The starting design is a 63-residue minibinder with three helices, directed against a shikimate dehydrogenase family protein from Enterobacterales. All structures and binding outcomes described here come from computation, not from experiment.

Target sequence: MKPMVINGSTRLYGIAGDPVAQVKTPELLNSFFQQTGINAVCVPLQVATSGFEASLRGVMQLSNLDGLVITVPHKVRACALTESLSAEALRVGAVNVLRRCEDGGWHGDMFDGTGLTVGLLRLGFVLKGQHVKQLGAGGSGVCHSVRS

Starting design: MSEKEKLKKELEELIKKLKEQKAKNGSVDADDAVEYFIVAVKLSGSPSAALSAAAEINSLLNQ

The predicted pose of the binder on its target:
């Protein structure tokens, strides 16, 4: 297995929570990036509840950050940090994914294990329709698809 | 059977297994969750799909 080489073009992903030492997300995503040749890296982001909104908004301003997994204890509060939410995230009142849209905005979603196959189909095939309904008319600023 | 059809069938079998574990134990076997990730990213292959699969596994593992 080749060592991962981070350079100035590397895209960032993260998992934000407190604590984060126990999570497996970095290993899974970094193995995927390495095996597919995608120049990206996932890092853990331990974000304290005190000052959470300011800290995560600051992280979300990084223009080379493409996505975040959100875990305990931030899943509810992170909803307010996005421009749009999926139908599932709205229903549950929580997110565990934030995705950077092509327009630079953020979209929140919830993938909670009970609908694994449906969740994957939503990512590939039906998310556009749900996003348009949640944002209202016009379609402008809608996260029509995730990058690559 | 195409490779995509084989992967979908594997994913469906893994989903059934994980759902049964979650219902019975409140959590899933970590090795089965990792196999789900492997199959899911083979099927879709995009960073966005990988991100969502990882988030789903994080939830299933109670992490």
């Amino acid at each position: 297995m080749k060592p991962m080489v981070i350079n100035g073009s590397t895209r960032l992903y993260g998992i934000a929570g407190d604590p984060v030492a126990q999570v497996k997300t970095p290993e899974l995503l970094n193995s995927f990036f390495q095996q597919t040749g995608i120049n990206a890296v996932c890092v853990p982001l331990q974000v304290a509840t005190s000052g959470f909104e300011a800290s995560l908004r600051g992280v979300m301003q990084l223009s080379n950050l493409d996505g975040l997994v959100i875990t305990v204890p931030h899943k509810v509060r992170a909803c307010a940090l996005t421009e749009s939410l999926s139908a599932e995230a709205l229903r549950v009142g929580a997110v565990n994914v934030l995705r950077r849209c092509e327009d630079g905005g953020w979209h929140g979603d919830m993938f909670d294990g009970t609908g694994l196959t449906v969740g994957l189909l939503r990512l590939g095939f039906v998310l556009k329709g749900q996003h348009v309904k949640q944002l209202g008319a016009g379609g402008s600023g809608v996260c029509h698809s995730v990058r690559s | 059977m195409s490779e995509k059809e084989k992967l979908k069938k594997e994913l469906e079998e893994l989903i059934k297994k994980l759902k049964e574990q979650k219902a019975k134990n409140g959590s899933v076997d970590a090795d089965d969750a990792v196999e789900y990730f492997i199959v899911a990213v083979k099927l879709s292959g995009s960073p966005s799909a990988a991100l969502s699969a990882a988030a789903e596994i994080n939830s299933l593992l109670n992490q």

The binder rests on the target mainly through helices 2 and 3. From helix 2, Val34, Phe37 and Val41 cover a hydrophobic patch formed by target Leu28, Leu29 and Phe32. From helix 3, Leu51 lies against target strand residues Gly67, Leu68, Val69 and Val97, while Asn58 hydrogen-bonds to target Thr71. Each mutant is compared with the parent sequence, the best design up to that point.

## Mutant 1

With L11M, A50Y, L51N and A54K, the binder is predicted to bind much less strongly. No reliable pose emerges. In the parent, Ala50 and Ala54 fit against target Phe32 and Leu29, and Leu51 covers the strands; Leu11 only grazes the target. Crowding the alanine sites while making position 51 polar plausibly disrupts this hydrophobic core.

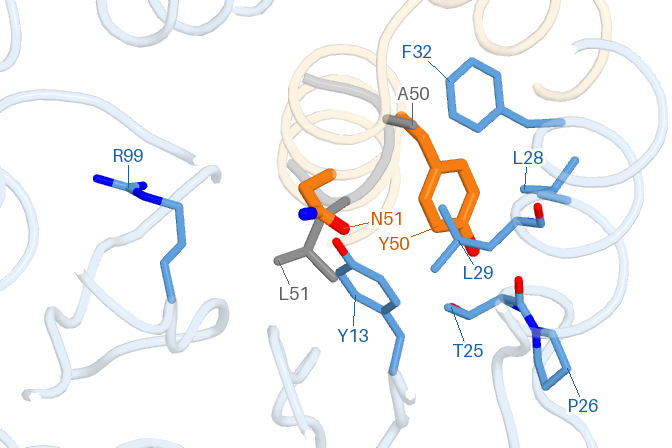
L51N and A50Y are overlaid on the parent pose near target Tyr13, Leu29 and Phe32, with old side chains gray, new ones orange and target residues blue. Throughout, dashed lines are the polar contacts of just the one model drawn; the discussion ignores those that don't recur across predictions.

## Mutant 2

S52V with A55E is likely to be strongly detrimental to binding. Val52 keeps the contact with target Phe111 and adds Leu116. Glu55 still meets target Val69, but the packing and backbone hydrogen bond between Ala55 and target Asn96 disappear, and the binder shifts. A carboxylate may be hard to accommodate against these strands, although the branched valine could also contribute.

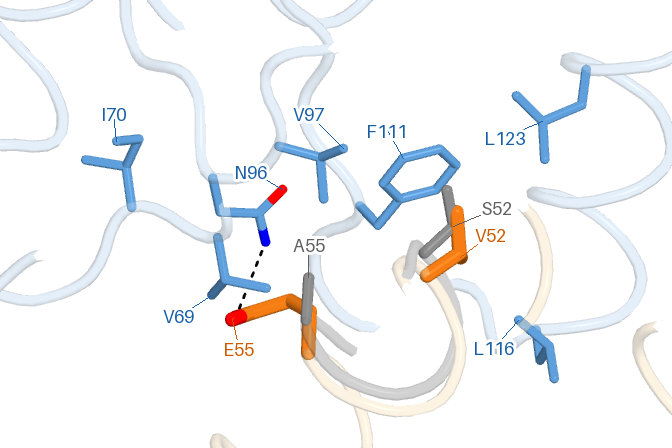
A55E and S52V are shown with target Val69, Asn96, Phe111 and Leu116.

## Mutant 3

As a result of I15L, P47R, S59I and Q63I, predicted affinity increases. Ile59 packs against target Asp112, which the serine only brushed. At the C-terminus, Ile63 gives up the glutamine's hydrogen bonds but packs along target Gln22, Val23 and Lys24. Arg47 keeps the proline's contacts, and Leu15 remains marginal. Added nonpolar surface near the end of helix 3 may explain the gain, but no substitution is tested alone. All four enter the parent sequence.

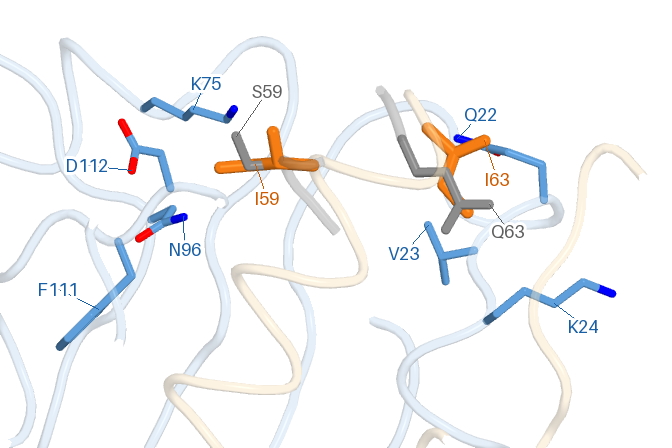
Q63I and S59I are shown with target Gln22, Val23, Lys24 and Asp112.

## Mutant 4

Carrying E12D, I38A, L43K and N58L, the binder is expected to bind far more weakly. The model cannot place it with confidence. In the parent, binder Ile38 packs on target Phe32 and Thr36, Leu43 meets target Leu120, and Asn58 bonds to target Thr71; Glu12 is peripheral. The substitutions shrink one hydrophobic contact, put a charge in another and remove a hydrogen-bonding group, any of which could matter.

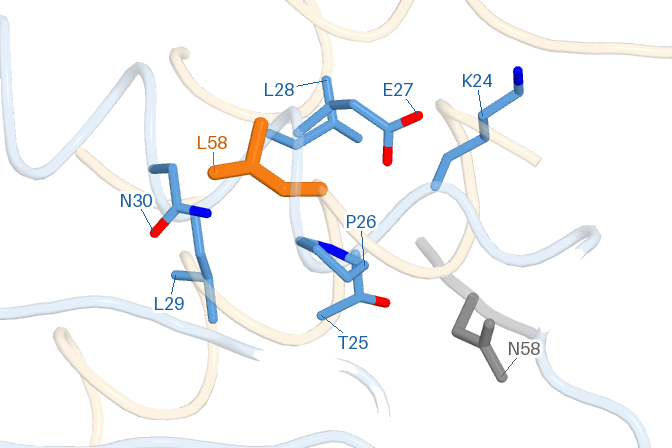
N58L is superimposed on the parent pose beside target Lys24, Thr25 and Leu28.

## Mutant 5

L11F with I57M is likely neutral for binding. Leu11 only skims target Leu116, Thr117 and Leu120, and Phe11 makes no persistent contact. Met57, like the isoleucine, just reaches target Leu28. Both positions appear to contribute little directly, which would explain their tolerance of other hydrophobic residues. The parent is retained.

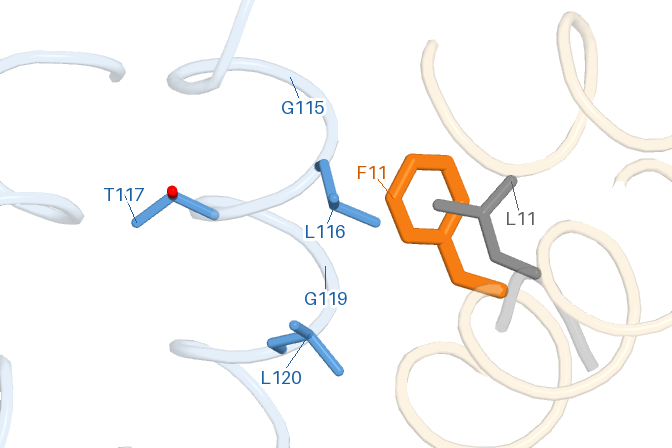
L11F is shown near target Leu116, Thr117 and Leu120.

## Mutant 6

Following L15E, I38T, L51Y and A54S, computed affinity falls sharply. There is no dependable pose to inspect. Threonine and serine bring hydroxyl groups to sites that faced target Phe32 and Leu29, while tyrosine may be too large for the space Leu51 fills against the strands. Glu15 adds charge at the margin. Their individual effects cannot be separated.

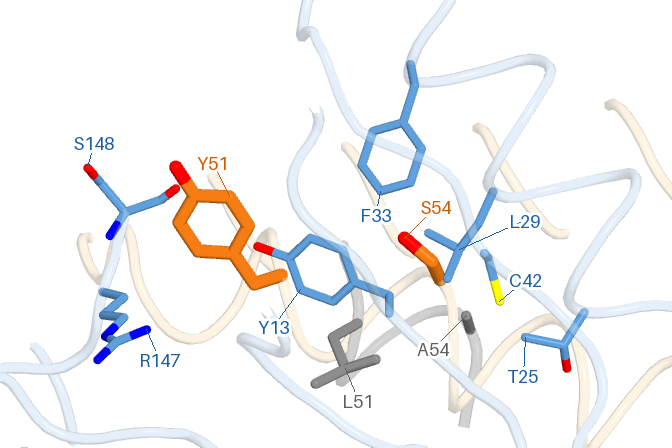
L51Y and A54S are laid onto the parent pose near target Tyr13, Thr25 and Leu29.

## Mutant 7

If the binder receives A30Q and N58E, it is predicted to bind more strongly. Ala30 hardly reaches target Leu28, whereas Gln30 packs on Leu28 and Ser31 and hydrogen-bonds to Ser31. Glu58 exchanges the bond to target Thr71 for bonds to the backbone of Lys24 and Thr25 and to the Thr25 side chain, and it also packs on target Ile15 and Val23. Lys24 and Thr25 begin a helix, where exposed backbone NH groups generally suit a carboxylate. Either substitution may supply the gain, and both are carried forward.

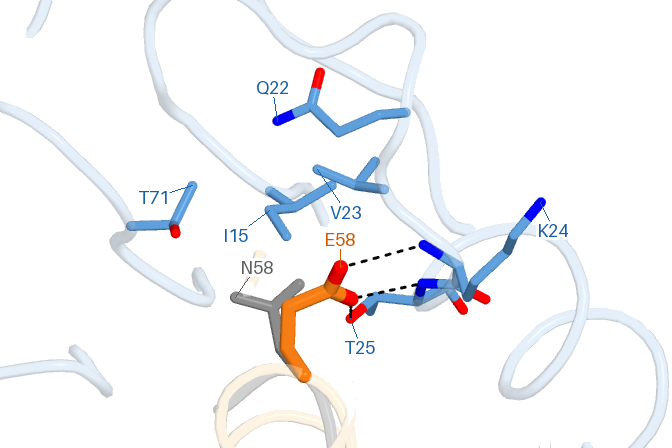
N58E is shown with target Ile15, Val23, Lys24, Thr25 and Thr71.

## Mutant 8

The combination of V41M, L43V, R47Q and S52A is likely detrimental to binding. Met41 still packs on target Phe32, Ala52 still meets target Phe111, and Val43 stays peripheral. Gln47 keeps the contact with target Ile38 and adds a hydrogen bond to Tyr13. Binder Lys4 loses target Leu121, but the contacts otherwise offer little explanation for the decline.

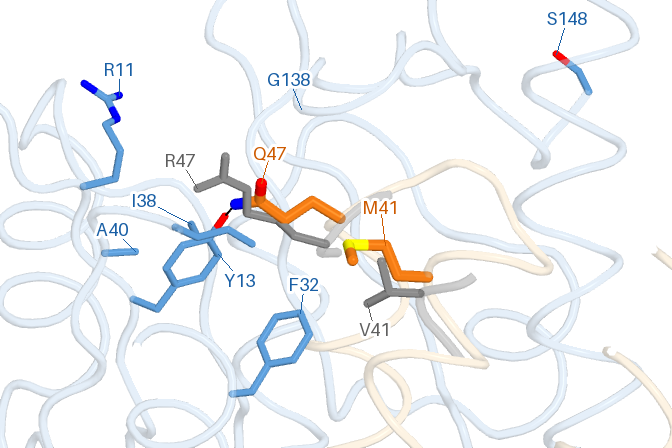
R47Q and V41M are shown with target Tyr13, Phe32 and Ile38.

## Mutant 9

After K19R and S52A, predicted affinity holds. Arg19 forms a hydrogen bond to the backbone of target Gly113, where the lysine had no lasting contact, and Ala52 packs on target Phe111 as the serine did. The serine hydroxyl thus seems dispensable, suggesting that the decline in mutant 8 arises from its other substitutions. Neither change is kept.

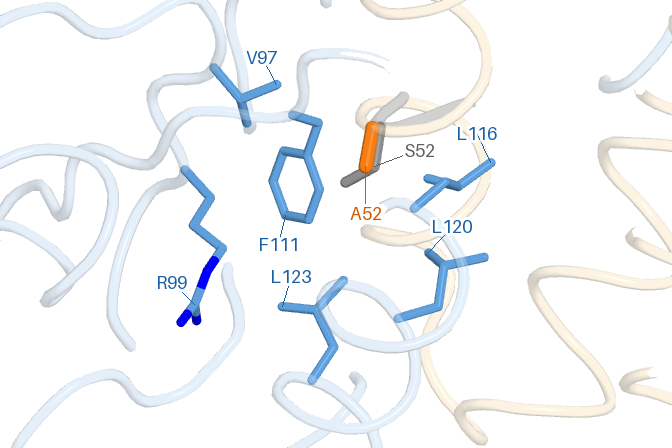
S52A is shown with target Val97, Phe111 and Leu116.

## Mutant 10

With K8Q and I38E, the binder is modelled as binding much less strongly. Glu38 abandons the packing that isoleucine made on target Phe32 and Thr36, and Gln8 loses the lysine's contact with target Thr117. The pose shifts, pulling binder Gln30 away from its partners and bringing binder Arg47 near the like-charged target Arg11. Placing a charge at a hydrophobic contact is the more plausible cause.

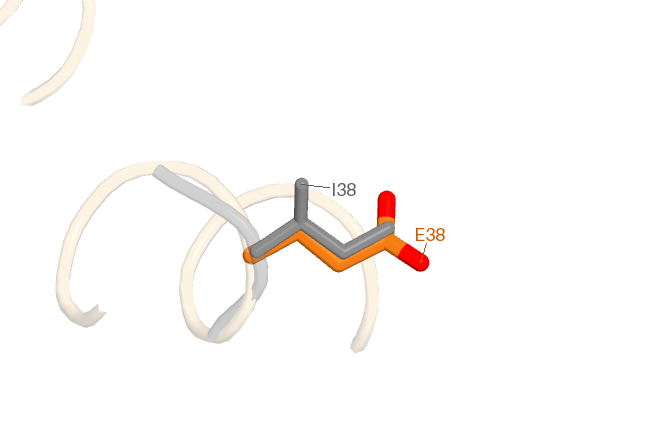
I38E is shown with the parent binder laid onto the new pose, and no target residue is near enough to be drawn.

## Mutant 11

R47E with E56R is expected to be highly unfavorable for binding. Both substitutions reverse a charge. Glu47 still touches target Ile38, but Arg56 meets target Phe111 instead of Leu116. The binder moves, and its Lys4, Lys8 and Tyr36 lose their hold on target Leu121, Thr117 and Leu116, respectively. Release of this flank may underlie the loss, though which reversal drives it is unresolved.

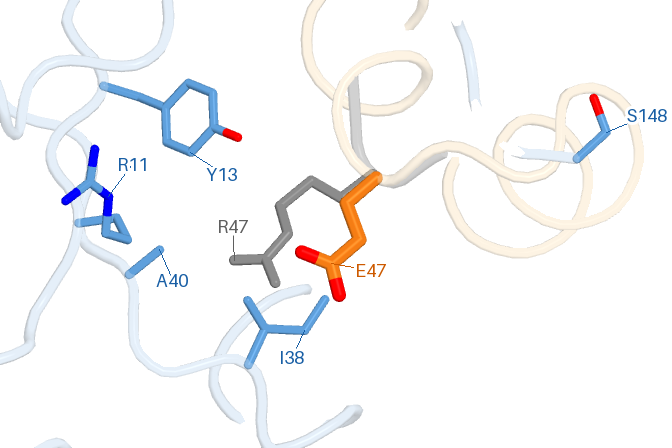
R47E is shown with target Arg11, Tyr13 and Ile38.

## Mutant 12

Upon E58D and I63Q, computed affinity is essentially unchanged. The shorter Asp58 gives up the bonds to target Lys24 and Thr25 and instead bonds to Thr71, as binder Asn62 now also does. Position 63 has no stable contact with either side chain. This polar site apparently accepts more than one hydrogen-bonding arrangement, so the particular bonds made by Glu58 seem replaceable. The parent stands.

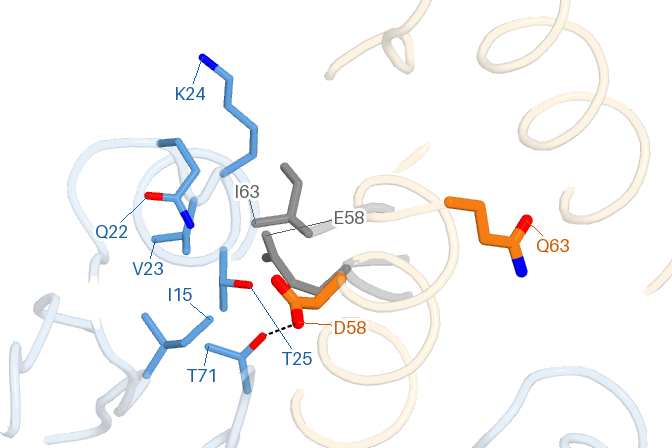
E58D and I63Q are shown with target Lys24, Thr25 and Thr71.

## Mutant 13

If L43W, S48Y, S52F and A54L are introduced, the binder is predicted to bind far less strongly. Yet each larger side chain touches more of the target. Trp43 packs on target Thr117, Leu120 and Leu121; Tyr48 reaches Arg99 and bonds to the Arg100 backbone; Phe52 spreads over Val97, Arg99, Phe111 and Leu123; and Leu54 meets Thr25, Leu28, Leu29 and Val69. Meanwhile, binder Phe37 loses target Leu29 and binder Arg47 loses target Ile38. The added bulk may keep the helices from seating closely.

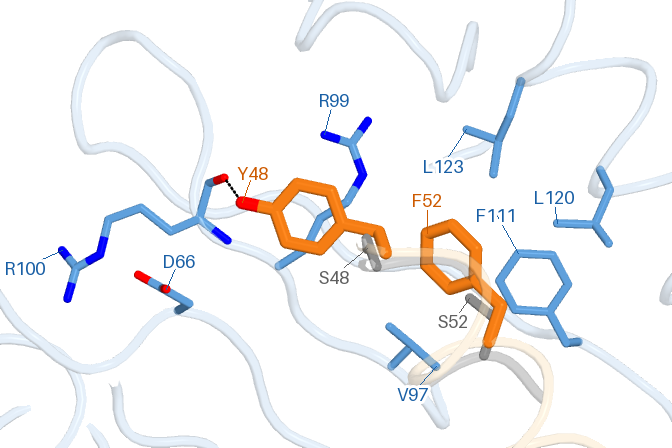
S52F and S48Y are shown with target Val97, Arg99, Arg100 and Phe111.

## Mutant 14

I38V with A53S is likely to be severely detrimental to binding. Binder Val38 keeps target Phe32 but no longer reaches Thr36, and Ser53 loses the alanine's faint contact with target Leu116. These small differences hardly account for so large an effect. The result agrees with a need for isoleucine at position 38, but serine, a poorer helix former than alanine, may also destabilize helix 3.

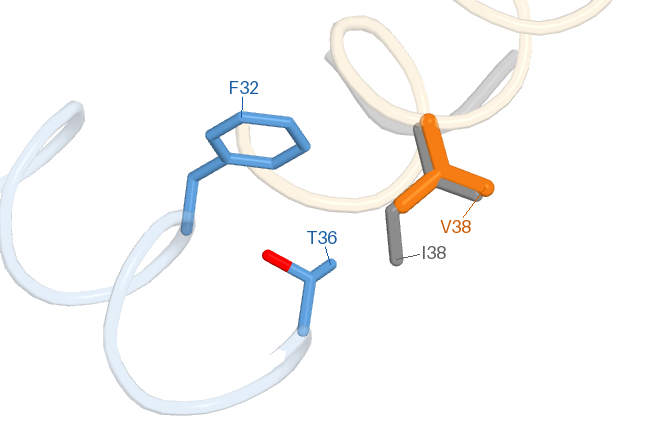
I38V is shown with target Phe32 and Thr36.

## Mutant 15

As a result of S48F, A53Y, E58S and I63S, predicted affinity drops steeply. No trustworthy complex is obtained. Ser58 lacks the charge and reach of the glutamate that bonded to target Lys24 and Thr25. Aromatic rings also replace small residues lying just short of target Arg99 and Leu116, and may cause crowding. Position 63 had no regular contact to lose.

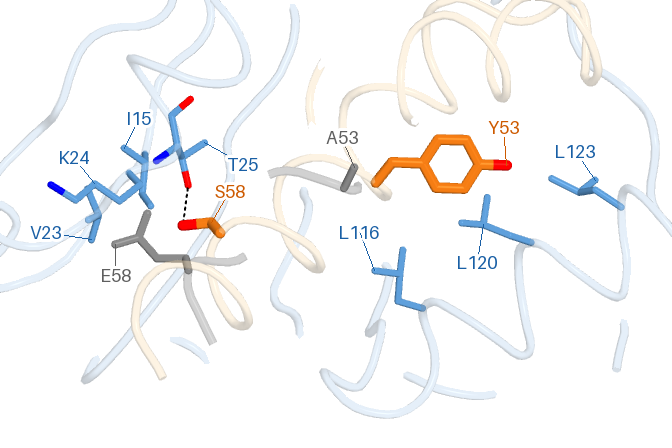
E58S and A53Y are shown with target Lys24, Thr25, Leu116 and Leu120.

## Mutant 16

Given Y36F, L43M, I57V and E58R, the binder is expected to bind much more weakly. Its position on the target becomes uncertain. The first three substitutions are fairly conservative, and of those sites only Tyr36 packs firmly, on target Leu116. Arg58 puts a long cation where a carboxylate accepted hydrogen bonds at the start of a target helix, making it the leading, though unproven, explanation.

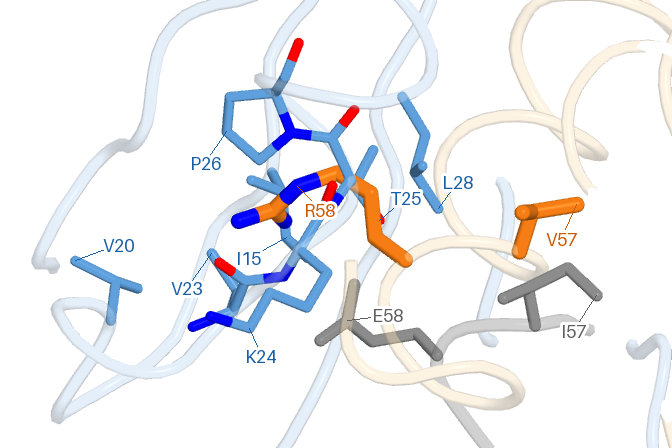
E58R and I57V are placed on the parent pose near target Val23, Lys24, Thr25 and Leu28.

## Final design and target preferences

The best design is mutant 7, which carries I15L, A30Q, P47R, N58E, S59I and Q63I. It is predicted to bind far better than the starting design, with a confidently modelled interface.

Final sequence: MSEKEKLKKELEELLKKLKEQKAKNGSVDQDDAVEYFIVAVKLSGSRSAALSAAAEIEILLNI

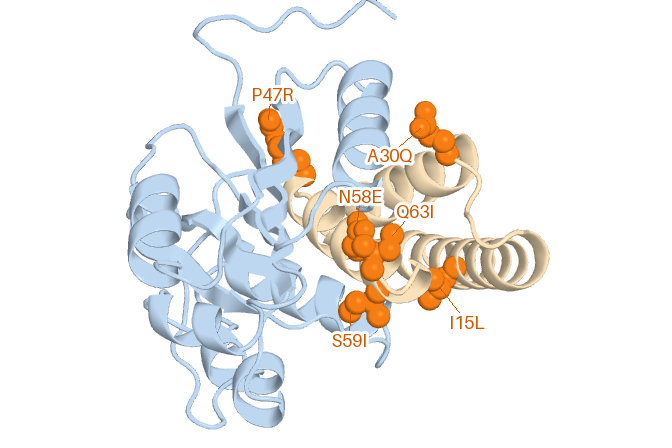
The final complex is shown with the target pale blue, the binder pale orange and the side chains that differ from the start as orange spheres.

The predictions favor a closely fitted hydrophobic core, although every mutant combines substitutions, so preferences at single positions remain inferences. Binder Val34, Phe37, Ile38 and Val41 cover the target helix bearing Leu28, Leu29 and Phe32, while Leu51 fills the space against the strands. Every mutant that replaces binder Ile38 or Leu51 fares far worse. Small side chains suit binder positions 50, 52, 54 and 55, where helix 3 approaches the target closely, and Tyr36 and Glu56 support the flank at target Leu116.

At the polar edges, the models favor an acidic residue at binder position 58, able to bond to target Lys24 and Thr25 or to Thr71, together with Gln30 beside target Ser31. Binder positions 11, 19, 57 and 63 tolerate some variation. The changes to avoid are charged or polar groups in the core, bulky residues at the small positions, and charge reversals on helix 3. Extra contacts alone do not predict tighter binding when they come at the expense of the existing fit.